# Mutating a minibinder against a putative nickel-responsive regulator

The binder covers a surface formed by the target's N-terminal strand and the two helices that follow it, where hydrophobic side chains lie among several arginines. The target is a putative nickel-responsive regulator from the TACK group of archaea, and the binder has 80 residues.

Target sequence: MTVISVSVPETLLERVENSIREQGFANRSEIIRQALRAFVMESRNLRELEGEIAASITIIYERGAKNEQISEIQHSFGDIISTYLHAHIEEDYCLEVIVVRGEADNLRKLVEAFRTNEHINQIKVSILKTPKKTDAIKRL

Starting binder: NEFPGENWVTFEIPLSDESAEMYEAIMDELYNNEISDEEFYEKASGFLEKVLKEIPDLRAVAVLMAAFAAALRERRAANQ

Predicted complex (target, then binder):
Amino acid sequence: MTVISVSVPETLLERVENSIREQGFANRSEIIRQALRAFVMESRNLRELEGEIAASITIIYERGAKNEQISEIQHSFGDIISTYLHAHIEEDYCLEVIVVRGEADNLRKLVEAFRTNEHINQIKVSILKTPKKTDAIKRL
Amino acid sequence: NEFPGENWVTFEIPLSDESAEMYEAIMDELYNNEISDEEFYEKASGFLEKVLKEIPDLRAVAVLMAAFAAALRERRAANQ
């Protein structure tokens, strides 16, 4: 038996605890894996981005008056939104896939605007690097 | 400093000797840049699952997970 001393930022611990509790009770090992993956890999990808990027943002939110706030966020970032798809996945939920292309700082601001919106149930960000034009020349 | 203005809280967590060694090894690999993100995910997942079996208390797991997340952010900032 070894007692270890662990110091963590209080707000980070609160976010981790909330993430774990929101996973339900079906499989504790999978809860841990999903929380760790979402927390670690999401922060790395978004924080490390530079330059022109392409991404998709998937959000799930409850139908109703909440749509106005989400539409306002999308309007505010219209310059980087290429297109979006809106679908109903249940009677009470909307799913949107938002395709973005633009400067990484603007992507971060858009994602933060969604993350701080209390009506969004889930958000997933998938990031791809924009192919560089000079890479094609090297083959020749 | 990746967490300016934050309150830090300290926890004492009793682990088996094996689990404590696993924790220290993972943290050493992170700070020495000896582990990829994929390798870290696999080792950290296995470690946290082991700890949950030893201490069926999600708060201990949450504290250890938060420690890993903080260390990853510090490593990434140092590598920029």
């Amino acid at each position: 038996m070894t007692v270890i001393s662990v110091s963590v930022p209080e707000t980070l611990l609160e976010r981790v605890e909330n993430s774990i509790r929101e996973q339900g009770f079906a499989n504790r090992s999978e809860i841990i894996r999903q929380a760790l993956r979402a927390f670690v890999m999401e922060s790395r990808n978004l924080r490390e981005l530079e330059g022109e990027i392409a991404a998709s943002i998937t959000i799930i939110y409850e139908r109703g008056a909440k749509n106005e706030q989400i539409s306002e966020i999308q309007h505010s970032f219209g310059d980087i939104i290429s297109t979006y798809l809106h679908a109903h996945i249940e009677e009470d939920y909307c799913l949107e896939v938002i395709v973005v292309r633009g400067e990484a700082d603007n992507l971060r601001k858009l994602v933060e605007a969604f993350r701080t919106n209390e009506h969004i149930n889930q958000i997933k960000v998938s990031i791809l690097k924009t192919p560089k034009k000079t890479d094609a020349i090297k083959r020749l | 400093n990746e967490f300016p203005g934050e309150n830090w809280v300290t926890f004492e967590i009793p682990l088996s000797d094996e689990s404590a060694e696993m924790y220290e090894a993972i943290m050493d690999e992170l700070y020495n840049n000896e582990i990829s993100d994929e390798e870290f995910y696999e080792k950290a997942s296995g470690f946290l699952e082991k700890v949950l079996k030893e201490i069926p208390d999600l708060r201990a797991v949450a504290v250890l997970m938060a420690a890993f997340a903080a260390a990853l952010r510090e490593r990434r900032a140092a590598n920029q």

In the starting complex, the binder's strand pairs with the target's strand from T2 to V8. Binder helix 1 meets the target's N-terminus, helix 2 runs along target residues 28 to 44, and helix 3 lies against both the strand and the helices.

All structures are computed, and each change in binding reflects how a structure prediction model scores the variant's interface, not a measurement. Each variant is built on the best design so far and compared with it. Mutations always refer to the binder.

## F40Y+L52F

F40Y+L52F leaves predicted affinity about the same. Both helix 2 positions keep their partners: Y40 rests on target V40, and F52 on target R28 and I32. These sites appear to have room for the larger side chains, but the starting design remains the best so far.

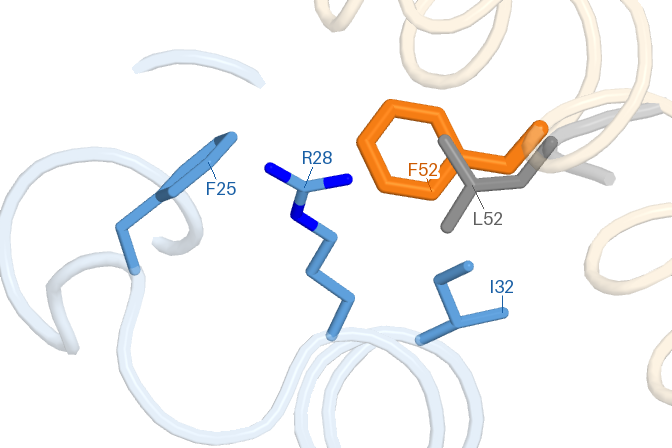
L52F beside target F25, R28 and I32, with the old side chain in gray, the new one in orange and target residues in blue. Throughout, dashed lines are the polar contacts of just the one model drawn; the description keeps to bonds found in a majority of the models.

## I13L+E49L+A66P

I13L+E49L+A66P is expected to reduce affinity and is set aside. The model cannot place this variant reliably, so its contacts are unknown. Binder A66 sat within helix 3, against target V8 and L13. Proline lacks the backbone NH a helix needs, making it the likeliest culprit, although the other mutations may contribute.

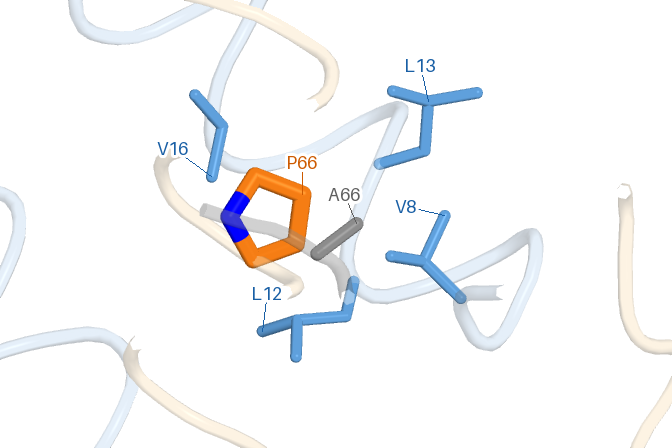
A66P with target V8, L12, L13 and V16.

## E12Y+A20T+L52S+V63N

With E12Y+A20T+L52S+V63N, predicted affinity decreases sharply. No dependable binding arrangement emerges, and the variant is dropped. Binder L52 had covered target R28 and I32, and binder V63 had covered target V6 and L13. Putting small polar groups at both of these largely nonpolar contacts plausibly explains the loss.

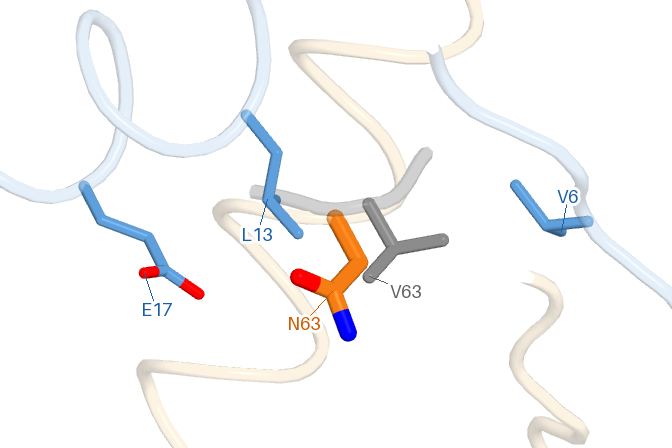
V63N with target V6, L13 and E17.

## E2F+A20N+E49R+L72V

E2F+A20N+E49R+L72V is about level by the score and is not kept. Binder position 2 makes no stable contact either way, and N20 still touches target T2. Binder R49 replaces a salt bridge to target R33 with a like charge, while the shorter V72 no longer holds onto target V40. Neither lost interaction seems essential.

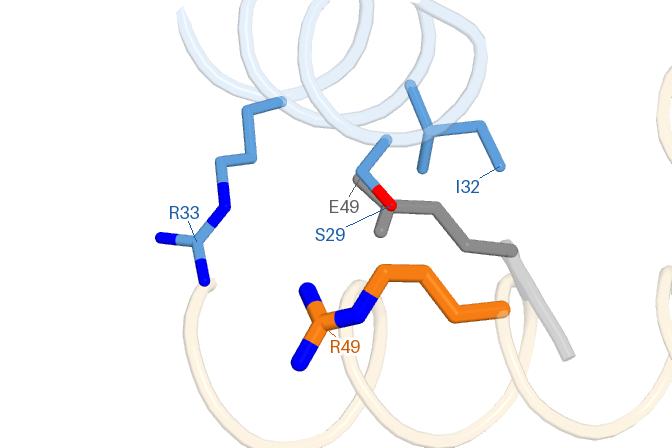
E49R with target S29, I32 and R33.

## V9K+E38D+Y41E+A62S

V9K+E38D+Y41E+A62S is expected to enhance affinity and becomes the best design so far. Binder Y41 lay against target R33, L36 and R37 and hydrogen-bonded to R37; E41 instead forms a salt bridge with R37. Binder K9 keeps the backbone bond to target V8 and the contact with target E10, while D38 and S62 only graze the target. The new charge pair is an attractive explanation, though the four mutations are not separated.

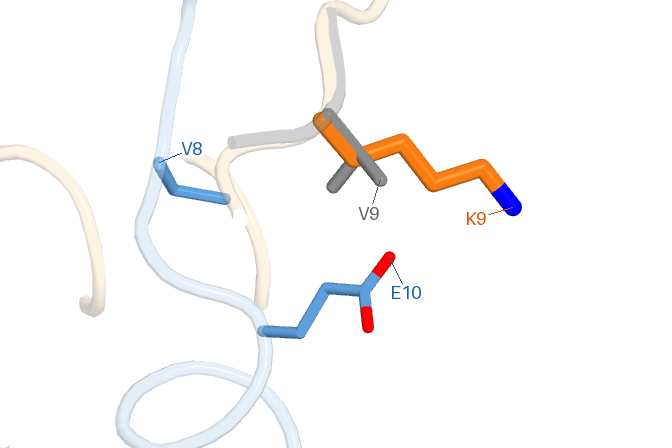
V9K with target V8 and E10, the old binder superimposed on the new pose.

## D37E+A69V

Predicted affinity increases with D37E+A69V, and both mutations are carried forward. In helix 3, binder V69 puts more hydrophobic bulk against target L12 and F39, which may fill that site better than alanine. Binder E37 keeps the salt bridge to target R44, but loses target V40 and R47 and approaches the like charge of target E48, so its contacts show no obvious benefit. Elsewhere, binder F3 settles onto target P9 and L12.

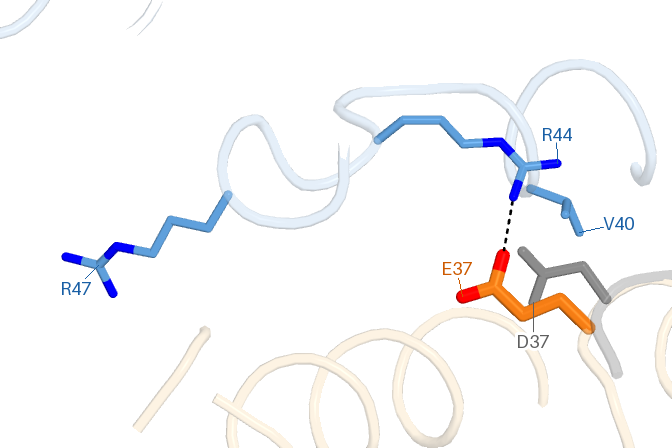
D37E with target V40, R44 and R47.

## N7K+L58D

N7K+L58D is expected neither to help nor to hurt, and is not adopted. Binder K7 keeps the backbone bond to target E10 and adds side-chain contact with it. At binder position 58, packing against target I20 and R28 gives way to a salt bridge with R28, possibly an even trade.

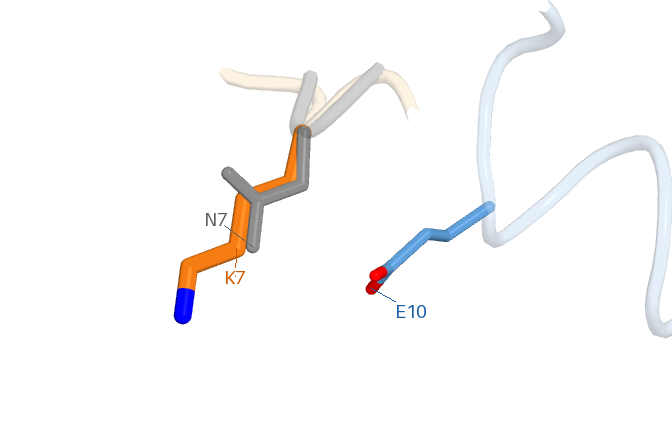
N7K with target E10, the old binder superimposed on the new pose.

## A44T+L72D

A44T+L72D is inferior by the score and is discarded. Binder T44, like the alanine before it, only brushes target L36. Binder L72 rested on target V40, which D72 hardly reaches. Since the L72V variant also lost that contact without penalty, the trouble may be a charge beside a hydrophobic surface, or a β-branched threonine in helix 2.

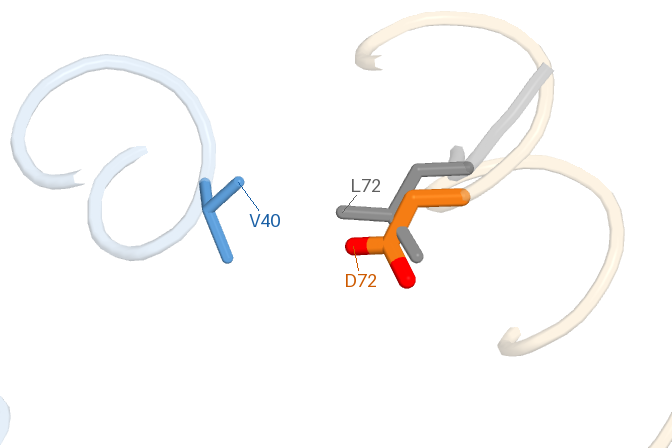
L72D with target V40.

## E49Q+V61I+A67S

Predicted affinity holds steady with E49Q+V61I+A67S, so the best design so far stands. Binder Q49 exchanges the salt bridge to target R33 for hydrogen bonds with target S29. In helix 3, I61 sits on target I32 as valine did, and S67 stays at the fringe of target V6 and V8.

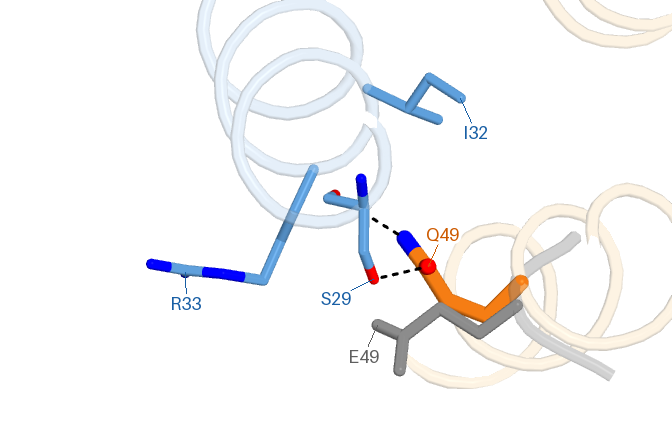
E49Q with target S29, I32 and R33.

## E41L+S62A

E41L+S62A is expected to hurt binding and is not retained. Binder L41 still covers target L36 and V40 but loses the salt bridge to target R37, and the bridge from binder E37 to target R44 also disappears. Binder A62 lies against target E17, which serine only skimmed. The result suggests that this arginine-rich edge prefers an acid to a purely hydrophobic group, though S62A may share the blame.

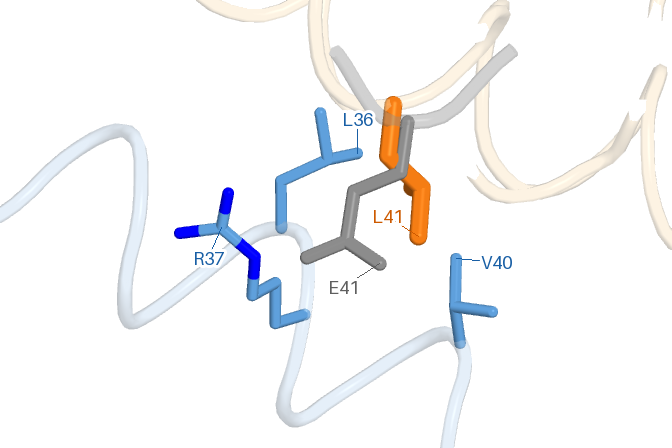
E41L with target L36, R37 and V40.

## F11L+L15K+E37K

F11L+L15K+E37K is expected to reduce affinity greatly and is rejected. Both strand positions keep their backbone bonds, but binder L11 loses the ring's packing on target V8 and L13, and K15 brings a charge to the hydrophobic target I4. Binder K37 cannot pair with target R44, and binder D17 loses backbone bonds to target M1 and T2. Any of these could matter; strand pairing alone seems insufficient.

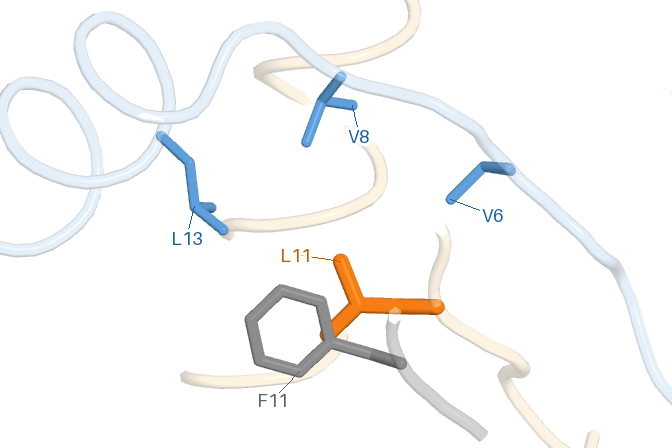
F11L with target V6, V8 and L13.

## P14E+L52Y+L58D

P14E+L52Y+L58D is superior by the score and becomes the best design so far. Binder E14 reaches target V3 as well as M1, and removing proline may allow a more regular strand. Binder Y52 lays an aromatic ring on target R28 and I32, while D58 trades packing for a salt bridge with R28. L58D brought no gain alongside N7K, which points toward the other two mutations or the combination.

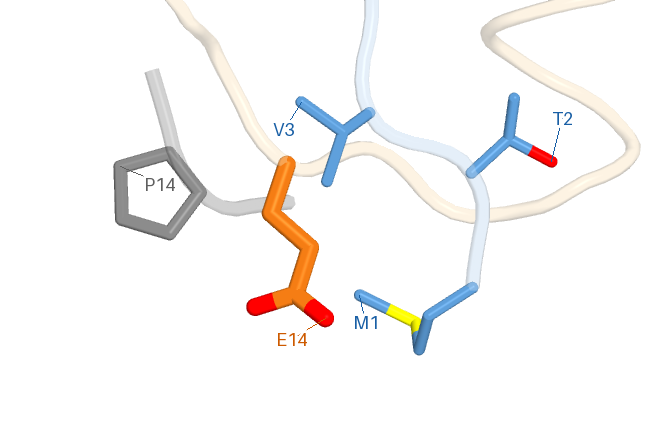
P14E with target M1, T2 and V3.

## N7K+E49Q+A67S

N7K+E49Q+A67S makes no appreciable difference to predicted affinity and is left behind. Binder K7 adds contact with target E10, Q49 stays on target S29 without the bridge to target R33, and S67 remains marginal to the interface.

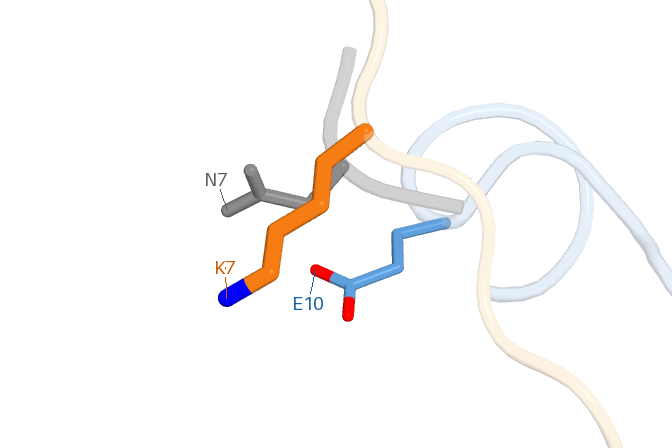
N7K with target E10.

## F3L+L48E+E49M+A67I

Predicted affinity decreases steeply with F3L+L48E+E49M+A67I, which is dropped. Binder L3 loses the hold that phenylalanine had on target P9 and L12. Binder E48 puts a carboxylate against the hydrophobic target I32, and M49 gives up the bridge to target R33. Binder I67 now presses on target V6 and V8, while binder V63 loses V6, perhaps through crowding. Other variants tolerate losing the R33 bridge, so the disturbed hydrophobic packing is the likelier cause.

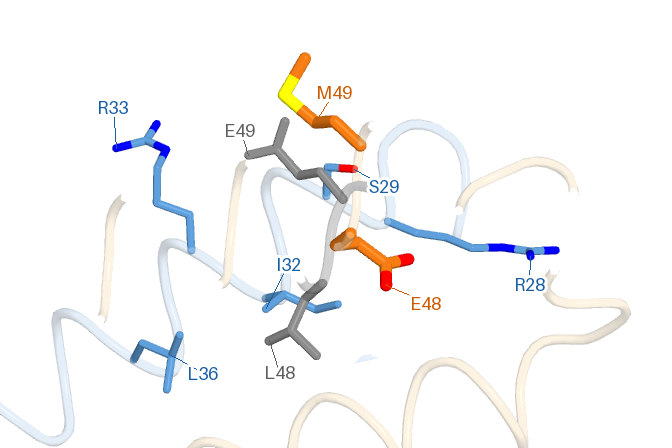
L48E and E49M with target R28, S29, I32, R33 and L36.

## N7K+E49Q

N7K+E49Q roughly ties with the best design so far by the score and does not replace it. Binder K7 again gains contact with target E10, and Q49 again forgoes the bridge to target R33. This matches the variant that also carried A67S, suggesting that serine there makes little difference.

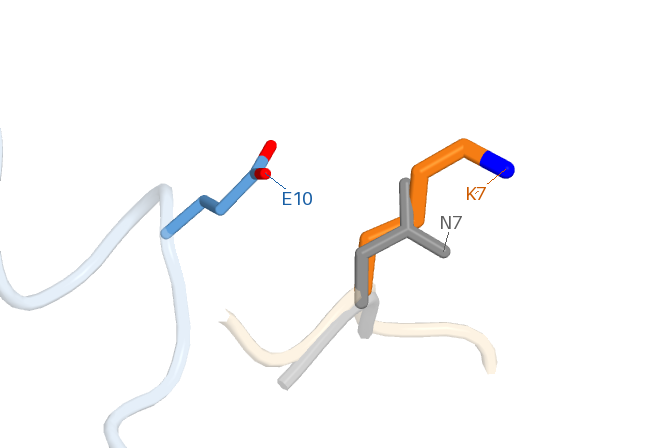
N7K with target E10.

## D38E+E41Y+Y52L+R59K

D38E+E41Y+Y52L+R59K is expected to reduce affinity and is not kept. Binder Y41 hydrogen-bonds to target R37 and the backbone of target R33, but cannot form glutamate's salt bridge. Binder L52 touches target R28 but loses I32. Binder E38 only grazes target R37, and K59 preserves the bridge to target E17. The reversions at 41 and 52 are the most plausible causes.

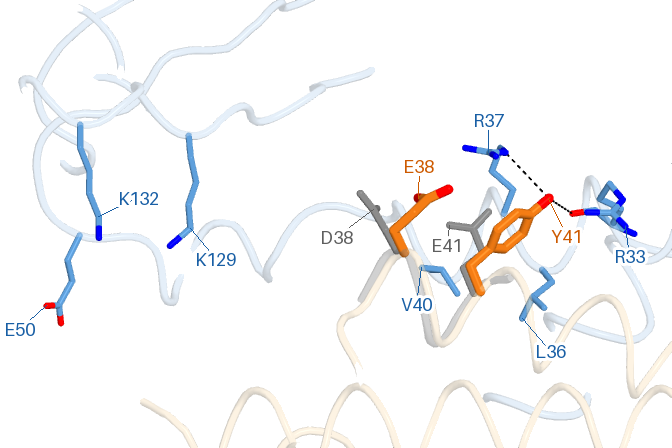
E41Y and D38E with nearby target residues, including R33, L36, R37 and V40.

## D28S+E49Q

With D28S+E49Q, predicted affinity is essentially unchanged, and neither mutation is adopted. Binder position 28, in helix 1, has no lasting target contact with either side chain. This makes the variant a fairly clean test of E49Q, which keeps target S29 and loses the R33 bridge at no evident cost.

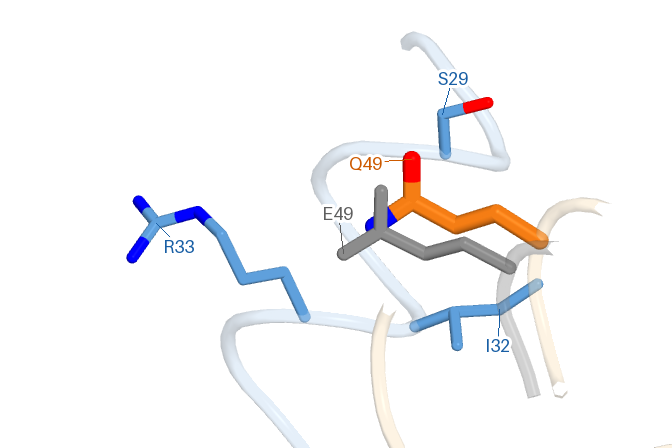
E49Q with target S29, I32 and R33.

## E49Q+R59K+V63I

E49Q+R59K+V63I is expected to have little effect on affinity, and the best design so far is retained. Binder Q49 stays on target S29, K59 maintains the salt bridge with target E17, and I63 covers target V6 and L13 as valine did. Positions 59 and 63 appear to accept substitutes of similar chemistry.

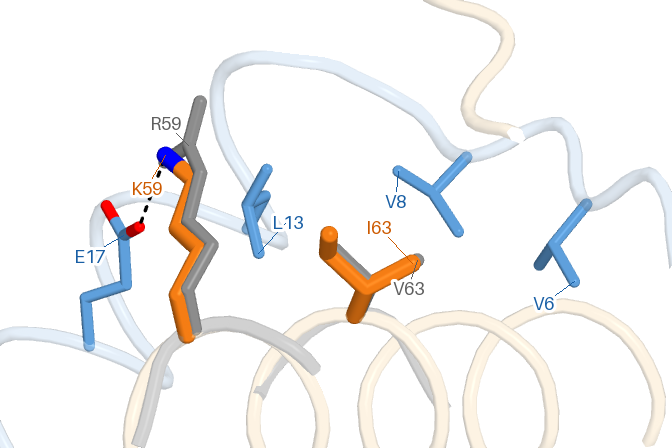
V63I and R59K with target V6, V8, L13 and E17.

## N7L+I13K

N7L+I13K is far inferior by the score and is discarded. The model finds no convincing placement for it. Binder N7 and I13 formed backbone bonds with target E10 and I4, respectively. Lysine at 13 may disrupt nonpolar packing around the paired strands, although leucine at 7 cannot be ruled out.

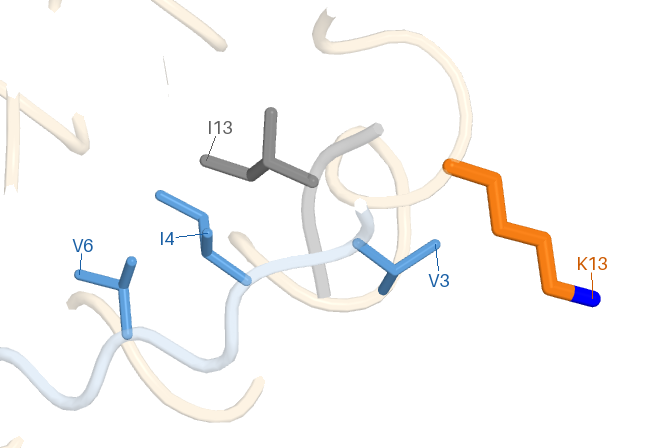
I13K with target V3, I4 and V6, the variant superimposed on the earlier design's pose.

## The resulting design

The best design overall comes from the P14E+L52Y+L58D variant and carries V9K+P14E+D37E+E38D+Y41E+L52Y+L58D+A62S+A69V relative to the start. It is far superior to the starting binder by the score, and its interface is modelled with confidence.

Final sequence: NEFPGENWKTFEIELSDESAEMYEAIMDELYNNEISEDEFEEKASGFLEKVYKEIPDDRAVSVLMAAFVAALRERRAANQ

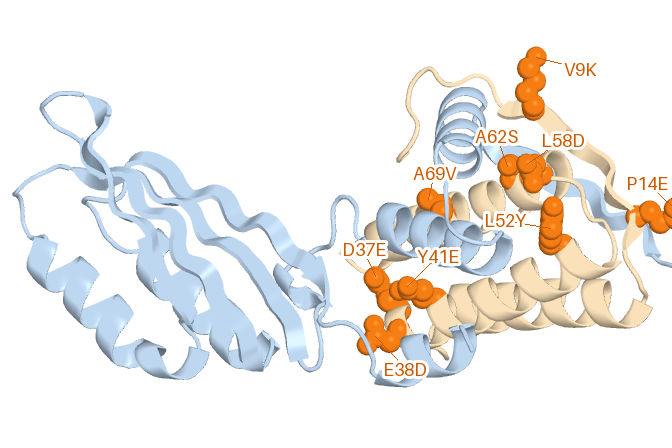
The final complex, with the target in pale blue, the binder in pale orange and side chains that differ from the start as orange spheres.

## What the predictions favor against this target

The predictions favor a binder strand that pairs with target T2 to V8, backed by hydrophobic side chains at binder positions 11, 13 and 15. Binder F3 and the nonpolar helix 3 residues V63, M65, A66 and V69 cover the adjoining surface, including target P9, L12, L13 and F39. Target I32 is met by binder L48, Y52 and V61.

Around this core, the preferred design places acids at binder positions 37, 41 and 58, opposite target R44, R37 and R28, and a base at 59, opposite target E17. The case is strongest for E41, since both variants that replace it have lower predicted affinity. The bridge from binder E49 appears dispensable.

The changes to avoid are charged or polar groups at the hydrophobic contacts of binder positions 13, 15, 48, 63 and 72, proline within helix 3, and loss of the rings at 3 and 11. Each comes from a variant with several mutations, so its individual effect is inferred.